The target is acylphosphatase.

Target sequence: MSEKSRIRIFVSGSVQGVFFRSQTKNKAEELGLFGWVRNLTDGRVEILAEGEREKLEKLVDWARKGPDSARVDGLQIDWQEFKGEFEDFEIKYGG

Starting nanobody, numbered sequentially along the chain: QVQLVESGGGLVQPGGSLRLSCAASGFTFSKYDMSWVRQAPGEGFEWVSSIFSSGRTTDGDSAKGRFTTSRDDAKNTLYLQMSNLQPEDTGVYYCATGFIITLDRPLGSWGQGTQVTVSS

Co-folded model of the target and the binder:
Amino acid sequence: MSEKSRIRIFVSGSVQGVFFRSQTKNKAEELGLFGWVRNLTDGRVEILAEGEREKLEKLVDWARKGPDSARVDGLQIDWQEFKGEFEDFEIKYGG
Amino acid sequence: QVQLVESGGGLVQPGGSLRLSCAASGFTFSKYDMSWVRQAPGEGFEWVSSIFSSGRTTDGDSAKGRFTTSRDDAKNTLYLQMSNLQPEDTGVYYCATGFIITLDRPLGSWGQGTQVTVSS
Repeated sequence: MSEKSRIRIFVSGSVQGVFFRSQTKNKAEELGLFGWVRNLTDGRVEILAEGEREKLEKLVDWARKGPDSARVDGLQIDWQEFKGEFEDFEIKYGG
Repeated sequence: QVQLVESGGGLVQPGGSLRLSCAASGFTFSKYDMSWVRQAPGEGFEWVSSIFSSGRTTDGDSAKGRFTTSRDDAKNTLYLQMSNLQPEDTGVYYCATGFIITLDRPLGSWGQGTQVTVSS
């Protein structure tokens, strides 16, 4: 049984306008993770996710490649304590 | 202060093997994700692999099937076992704190690197 955790991921590169957010949502739902993904005004994508530690690590594995049309130049992660804050995984707009 | 010291590099023939080590100090090694990156002469940095504090690894395309990343938390040491080395693997290999993939420049704390030379 995997411990619960929380991760914040920042993805840089050619990562907006390439279906990154929608594919992140699909992958997170497949993995049973909750949280959100959004585009940042500086061109990065930000993901906040909670769930089993093992599944969060798999989300990171996916995010380093991203969609076929994306080019991921960098990926930063920040592990945080699980809060149980979310009940689904959503795309956030604006910001 | 964070210190990372790579060792184990050297000159090897194509098809050969090397084991790189990265001795870490100045932080709680067992709680940090770690990465290997490399730089060929005259080129930018290439991400080689990363390992979570859990021990789970993620490999870059150039490392897949040939390199194995591991860690020994009791010894505060990160390892890269390289096999079937080819001339294009020539470069300076760095260990770095964090699960950080970059193509242009190092992020986080990095060591001074260890030279790997594969002569054709």

All structures and outcomes here were predicted by computer rather than measured, and real binding may differ.

## Design 1: R56H+I101V

With R56H+I101V, the nanobody was predicted to bind about as well as the starting design, which remained the reference, the best design so far. In CDR2, Arg56 had packed against the target's Lys58 and formed a salt bridge with Asp61, whereas histidine hydrogen-bonded to Asp61 and packed against it. In CDR3, Val101 kept isoleucine's contact with the target's Arg64 and added packing and a backbone hydrogen bond with Leu75. Gains and losses may have cancelled.

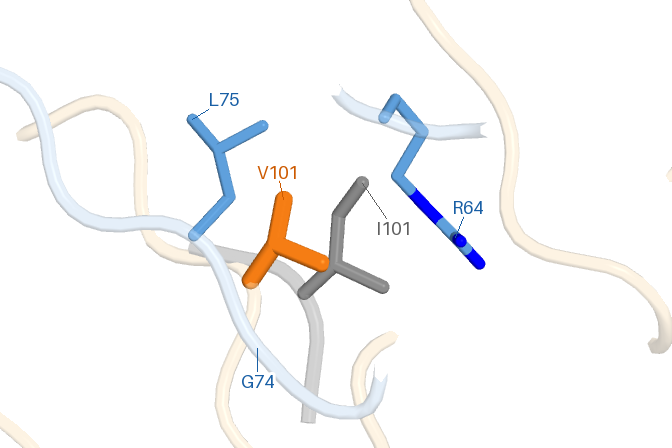
I101V, with the old side chain in gray, the new one in orange and the target's Arg64, Gly74 and Leu75 in blue. Throughout, dashed lines are the polar contacts of just the one model drawn; the text follows the consensus of the predictions, so the two can differ.

## Design 2: F99I+T102Q

F99I+T102Q, both in CDR3, was expected to give a weaker binder and was dropped. Phe99 had rested on the target's hydrophobic Val60 and Ile77, while Thr102 only grazed Asp73. The variant could not be placed reliably. Branched isoleucine may have fitted that patch poorly, but the glutamine could also have been responsible.

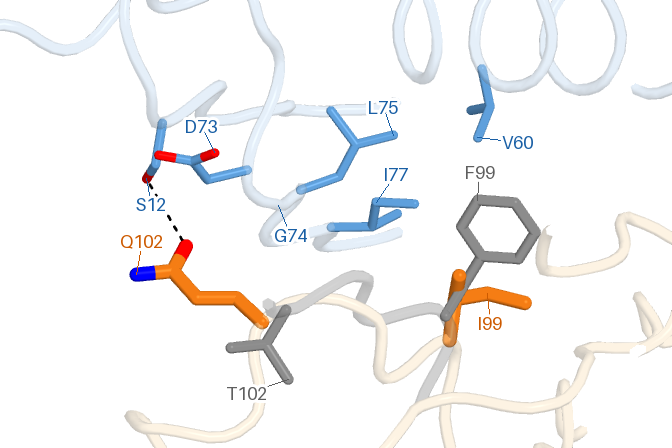
F99I+T102Q near the target's Val60, Asp73 and Ile77.

## Design 3: L103D

L103D left predicted binding essentially unchanged, so the reference stayed. Leu103, in CDR3, had no steady contact with the target, and aspartate merely brushed its Asp73. Elsewhere, the binder's Arg56 came close to the like-charged Lys58 of the target. Position 103 seemed too loosely engaged here to matter much.

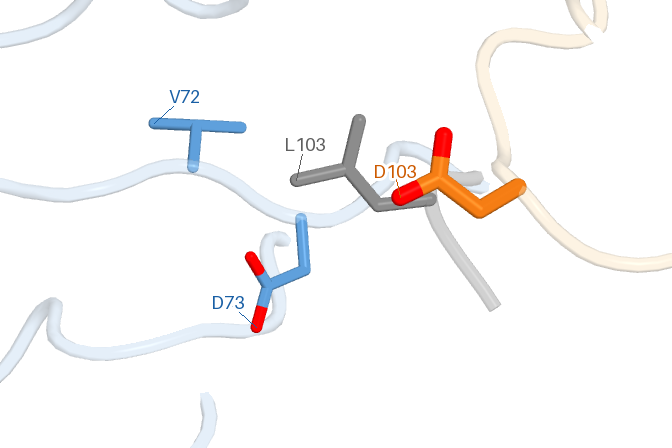
L103D beside the target's Val72 and Asp73.

## Design 4: R56W

The R56W variant was predicted to bind worse and was set aside. It gave up the arginine that paired with the target's Asp61, and no dependable pose emerged. Since uncharged histidine had been tolerated in design 1, tryptophan's bulk was a likelier problem than the lost charge alone.

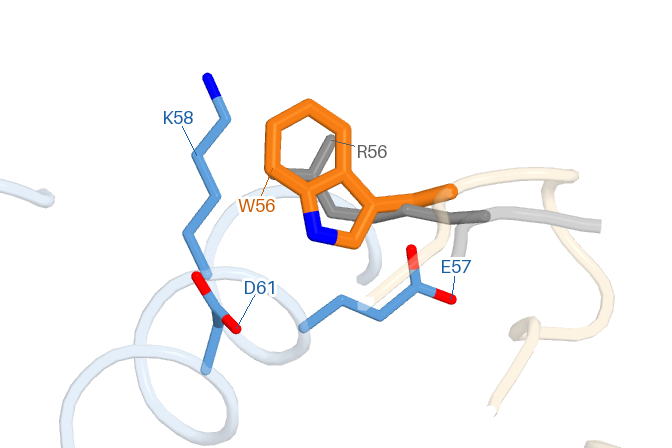
R56W with the target's Glu57, Lys58 and Asp61.

## Design 5: F99Q+I100M+L107H

The CDR3 mutations F99Q+I100M+L107H were expected to make a stronger binder, and this became the reference. Gln99 still packed on the target's Val60 and Ile77, as phenylalanine had, and its amide added a hydrogen bond to Arg64. His107 packed against the target's Gln76, where leucine had made no steady contact. Neither isoleucine nor methionine at 100 engaged consistently. Both new interactions plausibly helped, though their shares could not be separated.

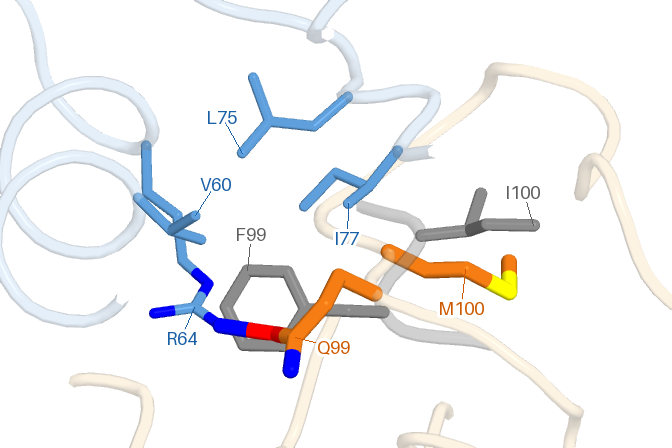
F99Q+I100M near the target's Val60, Arg64, Leu75 and Ile77.

## Design 6: D33H+F52L+T58R

D33H+F52L+T58R was predicted to bind far worse and was discarded. In the reference, Asp33 of CDR1 formed a salt bridge with the target's Arg53 and a hydrogen bond with Trp79. In CDR2, Phe52 lay against Glu57, Val60 and Trp79, while Thr58 hydrogen-bonded to Asp61 and packed on Arg64. The variant's position was uncertain. Removing the acid, shrinking the ring or bringing arginine near the target's Arg64 could each have hurt.

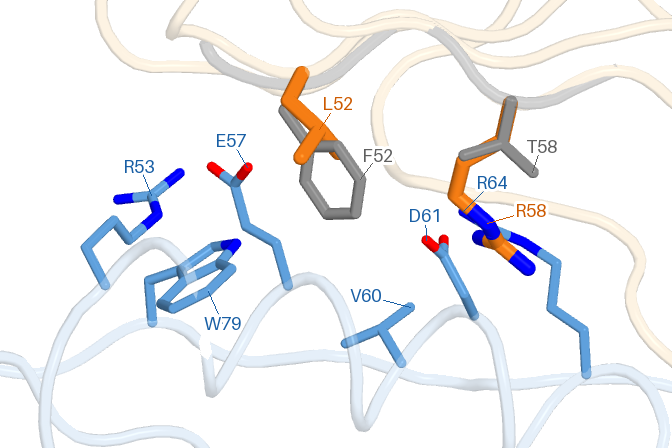
F52L+T58R, laid onto the earlier pose, near the target's Glu57, Val60, Asp61, Arg64 and Trp79.

## Design 7: D33W+S54A

A much weaker binder was expected from D33W+S54A, which was not kept. Tryptophan could not reproduce Asp33's charge pairing with the target's Arg53, and alanine lacked the hydroxyl with which Ser54, in CDR2, bonded to Glu57. No convincing complex was found, and either change might explain that.

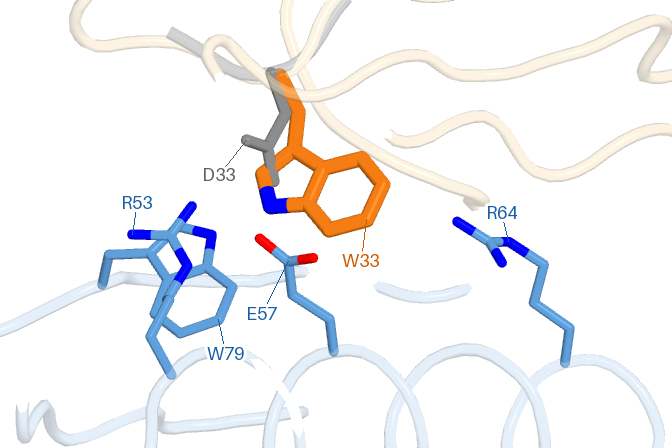
D33W, laid onto the earlier pose, near the target's Arg53, Glu57 and Trp79.

## Design 8: S54G+Q99D

S54G+Q99D was predicted to bind worse, leaving the reference in place. Gly54 lost serine's hydrogen bond to the target's Glu57. Asp99 formed a salt bridge with Arg64 but gave up glutamine's packing on Val60 and Ile77. The target's Lys65 also gained a salt bridge with the binder's Asp61, along with a like-charged neighbor in the binder's Lys64. The new charge pairs apparently did not repay the losses.

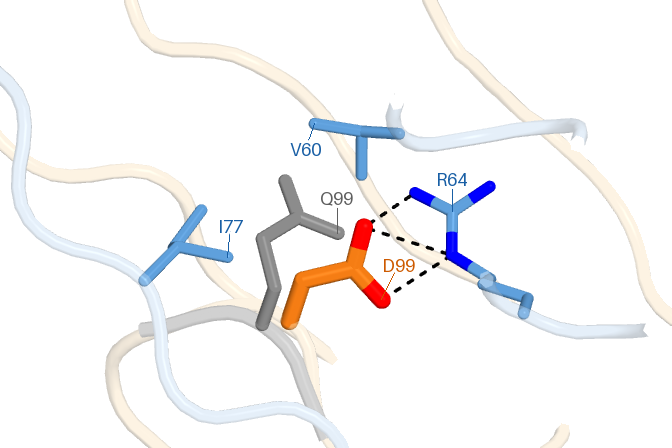
Q99D with the target's Val60, Arg64 and Ile77.

## Design 9: I101P

With I101P alone, the nanobody was predicted to bind better, and it became the new reference. Ile101 had packed on the target's Arg64, Asp73 and Gly74, whereas proline only skimmed Asp73 and Leu75. However, the neighboring Met100 now packed on Gly74 and made a backbone hydrogen bond with Leu75. Proline restricts the backbone, so it may have held CDR3 in a shape suited to this target strand. The gain came even though the binder's Arg105 approached the target's like-charged Arg44.

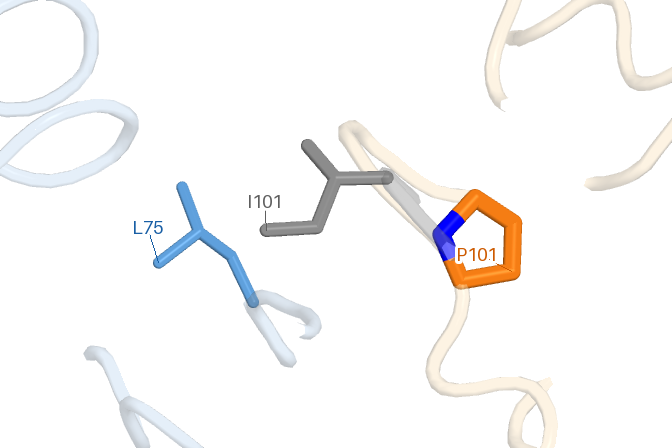
I101P beside the target's Leu75, with the old binder laid onto the new pose.

## Design 10: T58W+R105Y+H107S

T58W+R105Y+H107S was expected to be a far weaker binder and went no further. Tyrosine removed the positive charge near the target's Arg44, but the other mutations replaced useful residues: Thr58 had contacted Asp61 and Arg64, and His107 by now both packed on Gln76 and hydrogen-bonded to it. The pose was unresolved, so crowding by Trp58 was only one possible cause.

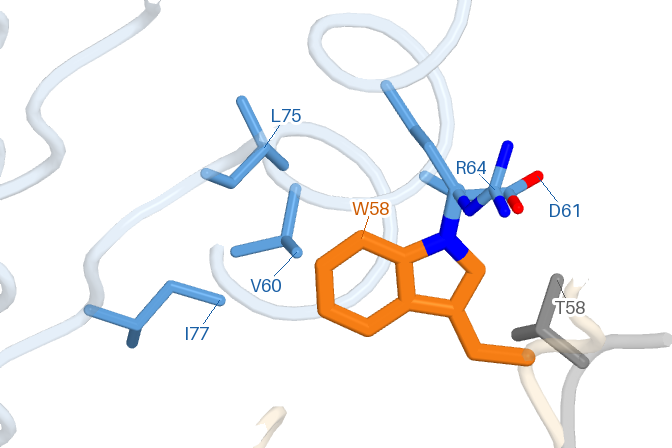
T58W near the target's Val60, Asp61 and Arg64.

## Design 11: D33P

D33P was predicted to bind much worse and was rejected, with no trustworthy pose. Proline could offer neither the salt bridge to the target's Arg53 nor the hydrogen bond to Trp79, and it might have distorted CDR1. As a lone mutation, it showed that position 33 was sensitive in its own right.

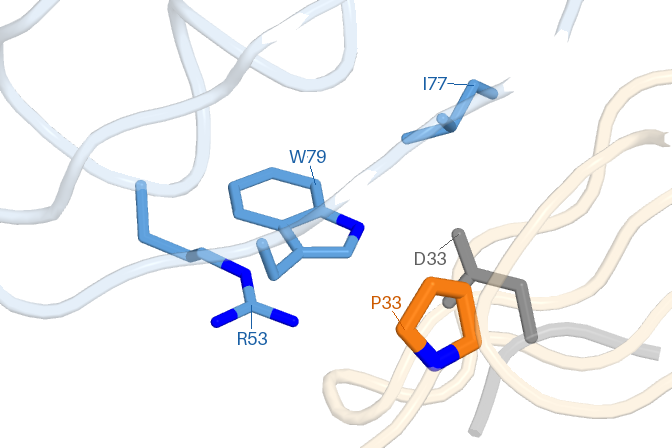
D33P with the target's Arg53, Ile77 and Trp79.

## Design 12: D33Y+F52Y

For D33Y+F52Y, a far weaker binder was expected, and the reference stood. Tyr33 replaced the acidic partner of the target's Arg53, while Tyr52 added a hydroxyl to the ring that had lain on Glu57, Val60 and Trp79. The variant had no settled placement. Losing Asp33 might have been enough, so tyrosine at 52 could not be judged separately.

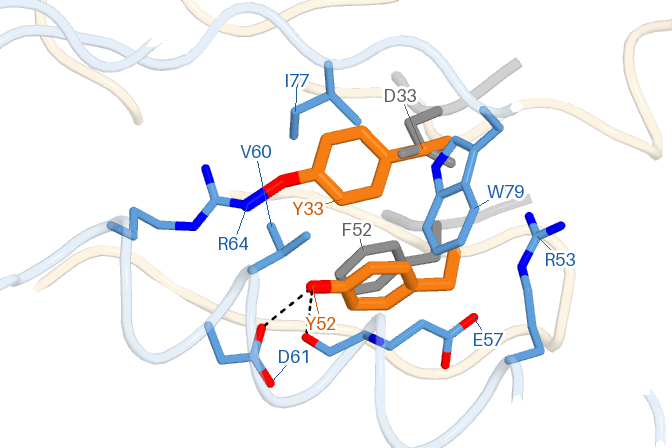
D33Y+F52Y near the target's Arg53, Glu57, Val60 and Trp79.

## Design 13: R56H+T102S

R56H+T102S was predicted to bind much like the reference and was not adopted. Arg56 had formed salt bridges with the target's Glu57 and Asp61 and bonded to the Glu57 backbone; histidine just hydrogen-bonded to Asp61. Ser102, like threonine, made only glancing contacts. Elsewhere, Met100 gained packing on the target's Val72, His107 lost its hydrogen bond to Gln76, and the binder's Asp104 neared the like-charged Asp73. As in design 1, arginine's salt bridging appeared dispensable.

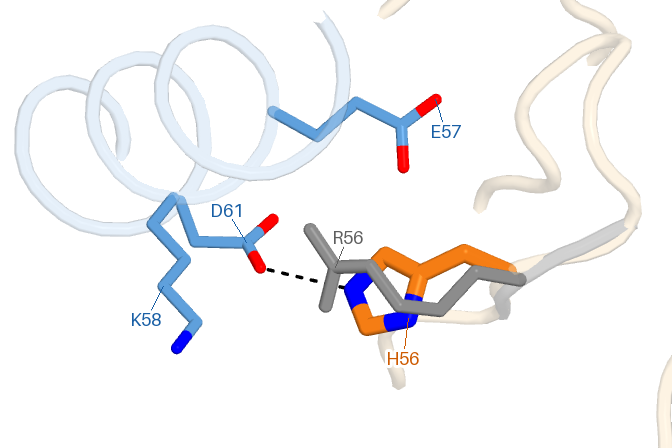
R56H with the target's Glu57, Lys58 and Asp61.

## Design 14: F52N

The single mutation F52N was expected to make a much weaker binder and was dropped. Small, polar asparagine probably could not cover the surface that phenylalanine had spanned across the target's Glu57, Val60 and Trp79. No reliable pose remained, suggesting that this packing anchored CDR2.

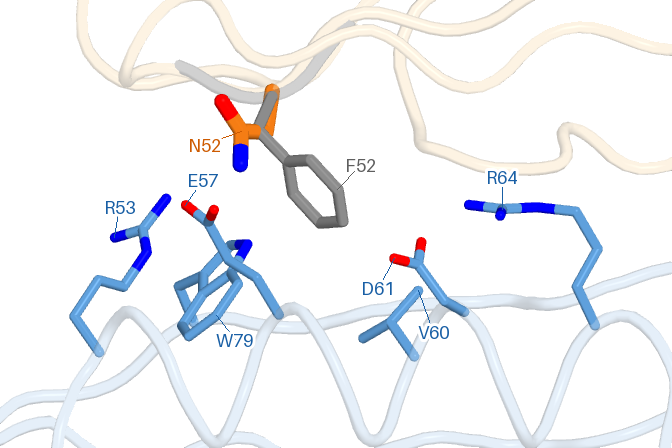
F52N, laid onto the earlier pose, near the target's Glu57, Val60 and Trp79.

## Design 15: T102D+H107L

T102D+H107L was predicted to bind worse and was not carried forward. Asp102 lightly touched the target's Ser12, Asp73 and Gly74, much as threonine had, but put an acid near an acid. Leu107 lost histidine's packing and hydrogen bond with Gln76. That loss was the clearer change, although charge repulsion may have contributed.

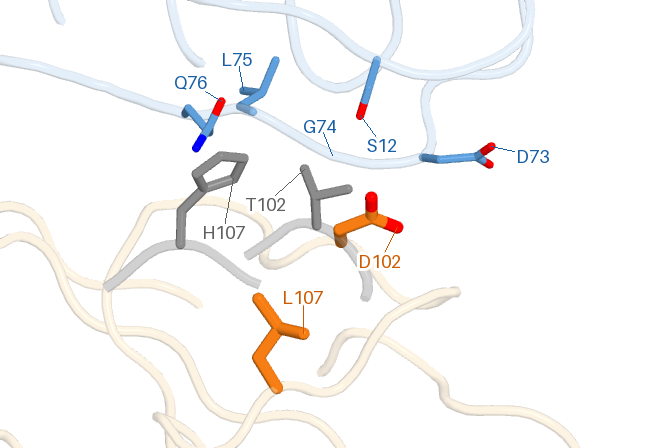
T102D+H107L near the target's Ser12, Asp73, Gly74 and Gln76.

## Design 16: D33N

D33N was expected to be a far weaker binder, so the reference held. Asparagine is nearly the same size as aspartate and can still hydrogen-bond, yet the variant could not be positioned with confidence. This pointed to the negative charge, paired with the target's Arg53, as the crucial feature, consistent with every other replacement of Asp33.

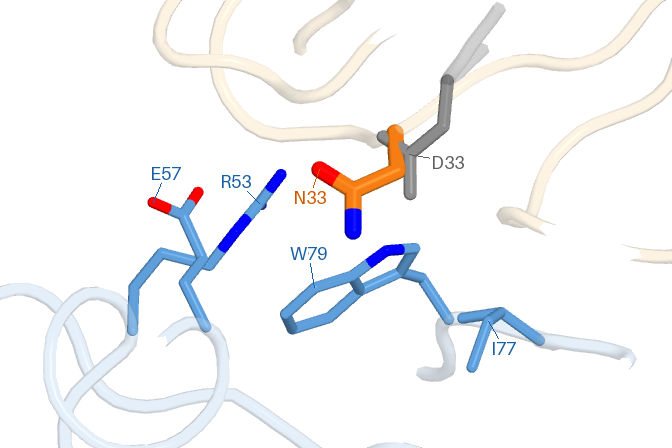
D33N with the target's Arg53 and Trp79.

## Design 17: F52L+S54T

With F52L+S54T, the nanobody was predicted to bind far worse, and both mutations were discarded. Leucine stayed hydrophobic but lacked the flat ring that had met the target's Glu57, Val60 and Trp79. Threonine retained a hydroxyl like the one bonded to Glu57 but added a methyl group. With the pose in doubt, neither could be singled out.

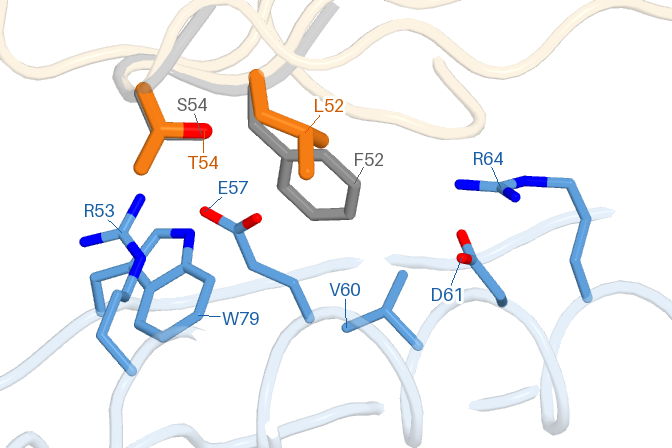
F52L+S54T, laid onto the earlier pose, near the target's Glu57, Val60 and Trp79.

## Design 18: L103D+P106S

L103D+P106S was expected to give a stronger binder and took over as the reference. Where leucine had made no steady contact, Asp103 hydrogen-bonded to the target's Ser12 and packed on Ser12, Asp73 and Gly74. Ser106, like proline, stayed unengaged. The binder's Thr102 also bonded to the Asp73 backbone, Met100 packed on Val72, and Arg105 no longer sat near Arg44. Because L103D had made no difference in design 3, its new contacts probably depended on a loop reshaped by Ser106, the intervening mutations or both.

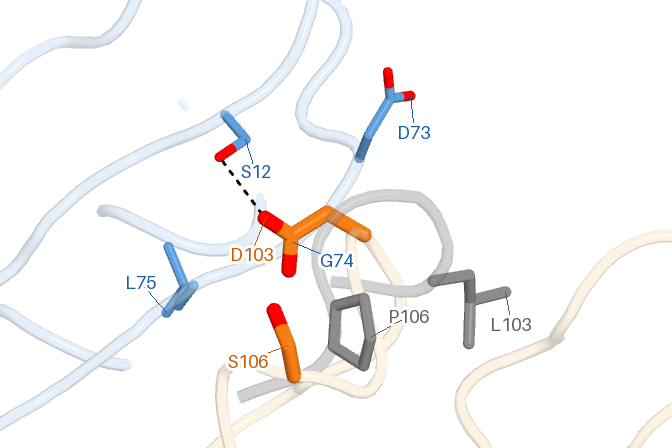
L103D+P106S near the target's Ser12, Asp73, Gly74 and Leu75.

## Design 19: S54P+R56S+D103Y

S54P+R56S+D103Y was predicted to bind much worse and was not kept. It replaced the binder's partners for the target's Glu57 and Asp61 in CDR2, and for Ser12 in CDR3. No credible pose was obtained, and the damage could not be assigned to any one mutation.

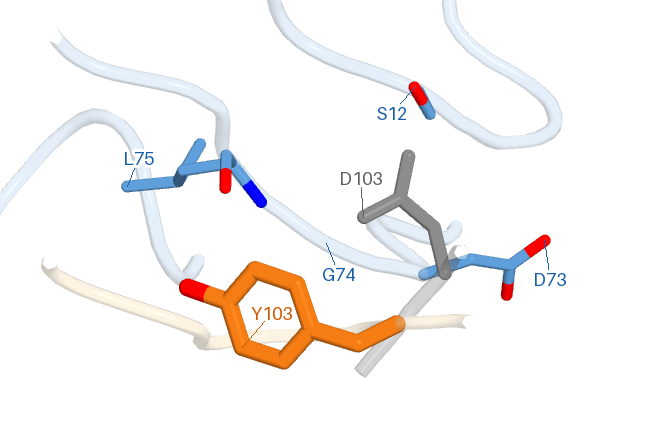
D103Y, laid onto the earlier pose, near the target's Ser12, Asp73 and Gly74.

## What the target wants

The best was design 18, carrying F99Q+I100M+I101P+L103D+P106S+L107H. It had a confidently modelled interface and was predicted to bind far better than the starting nanobody.

Final sequence: QVQLVESGGGLVQPGGSLRLSCAASGFTFSKYDMSWVRQAPGEGFEWVSSIFSSGRTTDGDSAKGRFTTSRDDAKNTLYLQMSNLQPEDTGVYYCATGQMPTDDRSHGSWGQGTQVTVSS

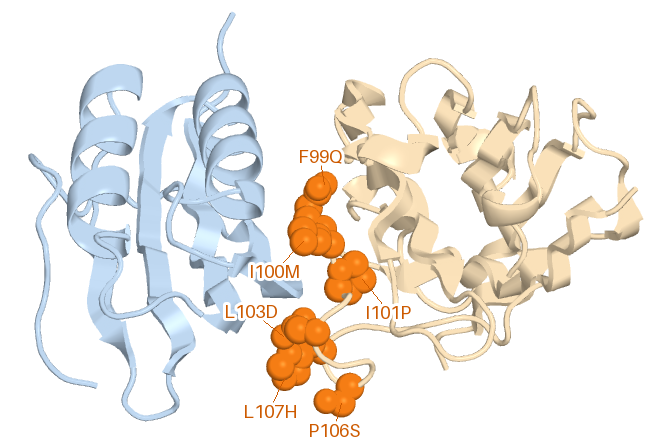
The final complex, with the target in pale blue, the binder in pale orange and the changed side chains as orange spheres.

The predictions favored preserving an acid at binder position 33 for the target's Arg53 and phenylalanine at 52 against Val60 and Trp79. Around them, the small hydroxyl-bearing Ser53, Ser54 and Thr58 bonded to the target's helical Arg53, Glu57 and Asp61, while framework Trp47 packed on Arg64. Position 56 accepted arginine or histidine facing Asp61.

The predicted gains all came from CDR3. The favored combination had glutamine at 99 to cover the target's Val60 and Ile77 while bonding to Arg64, and proline at 101, which apparently helped Met100 pair with the Leu75 backbone. Small polar residues at 102 and 103 met Asp73 and Ser12, and histidine at 107 met Gln76.

The predictions argued against neutralizing Asp33, shrinking Phe52 or placing tryptophan at 56. Designs that replaced Ser54 or Thr58, or traded packing at 99 for a salt bridge, also fared poorly, though always alongside other mutations.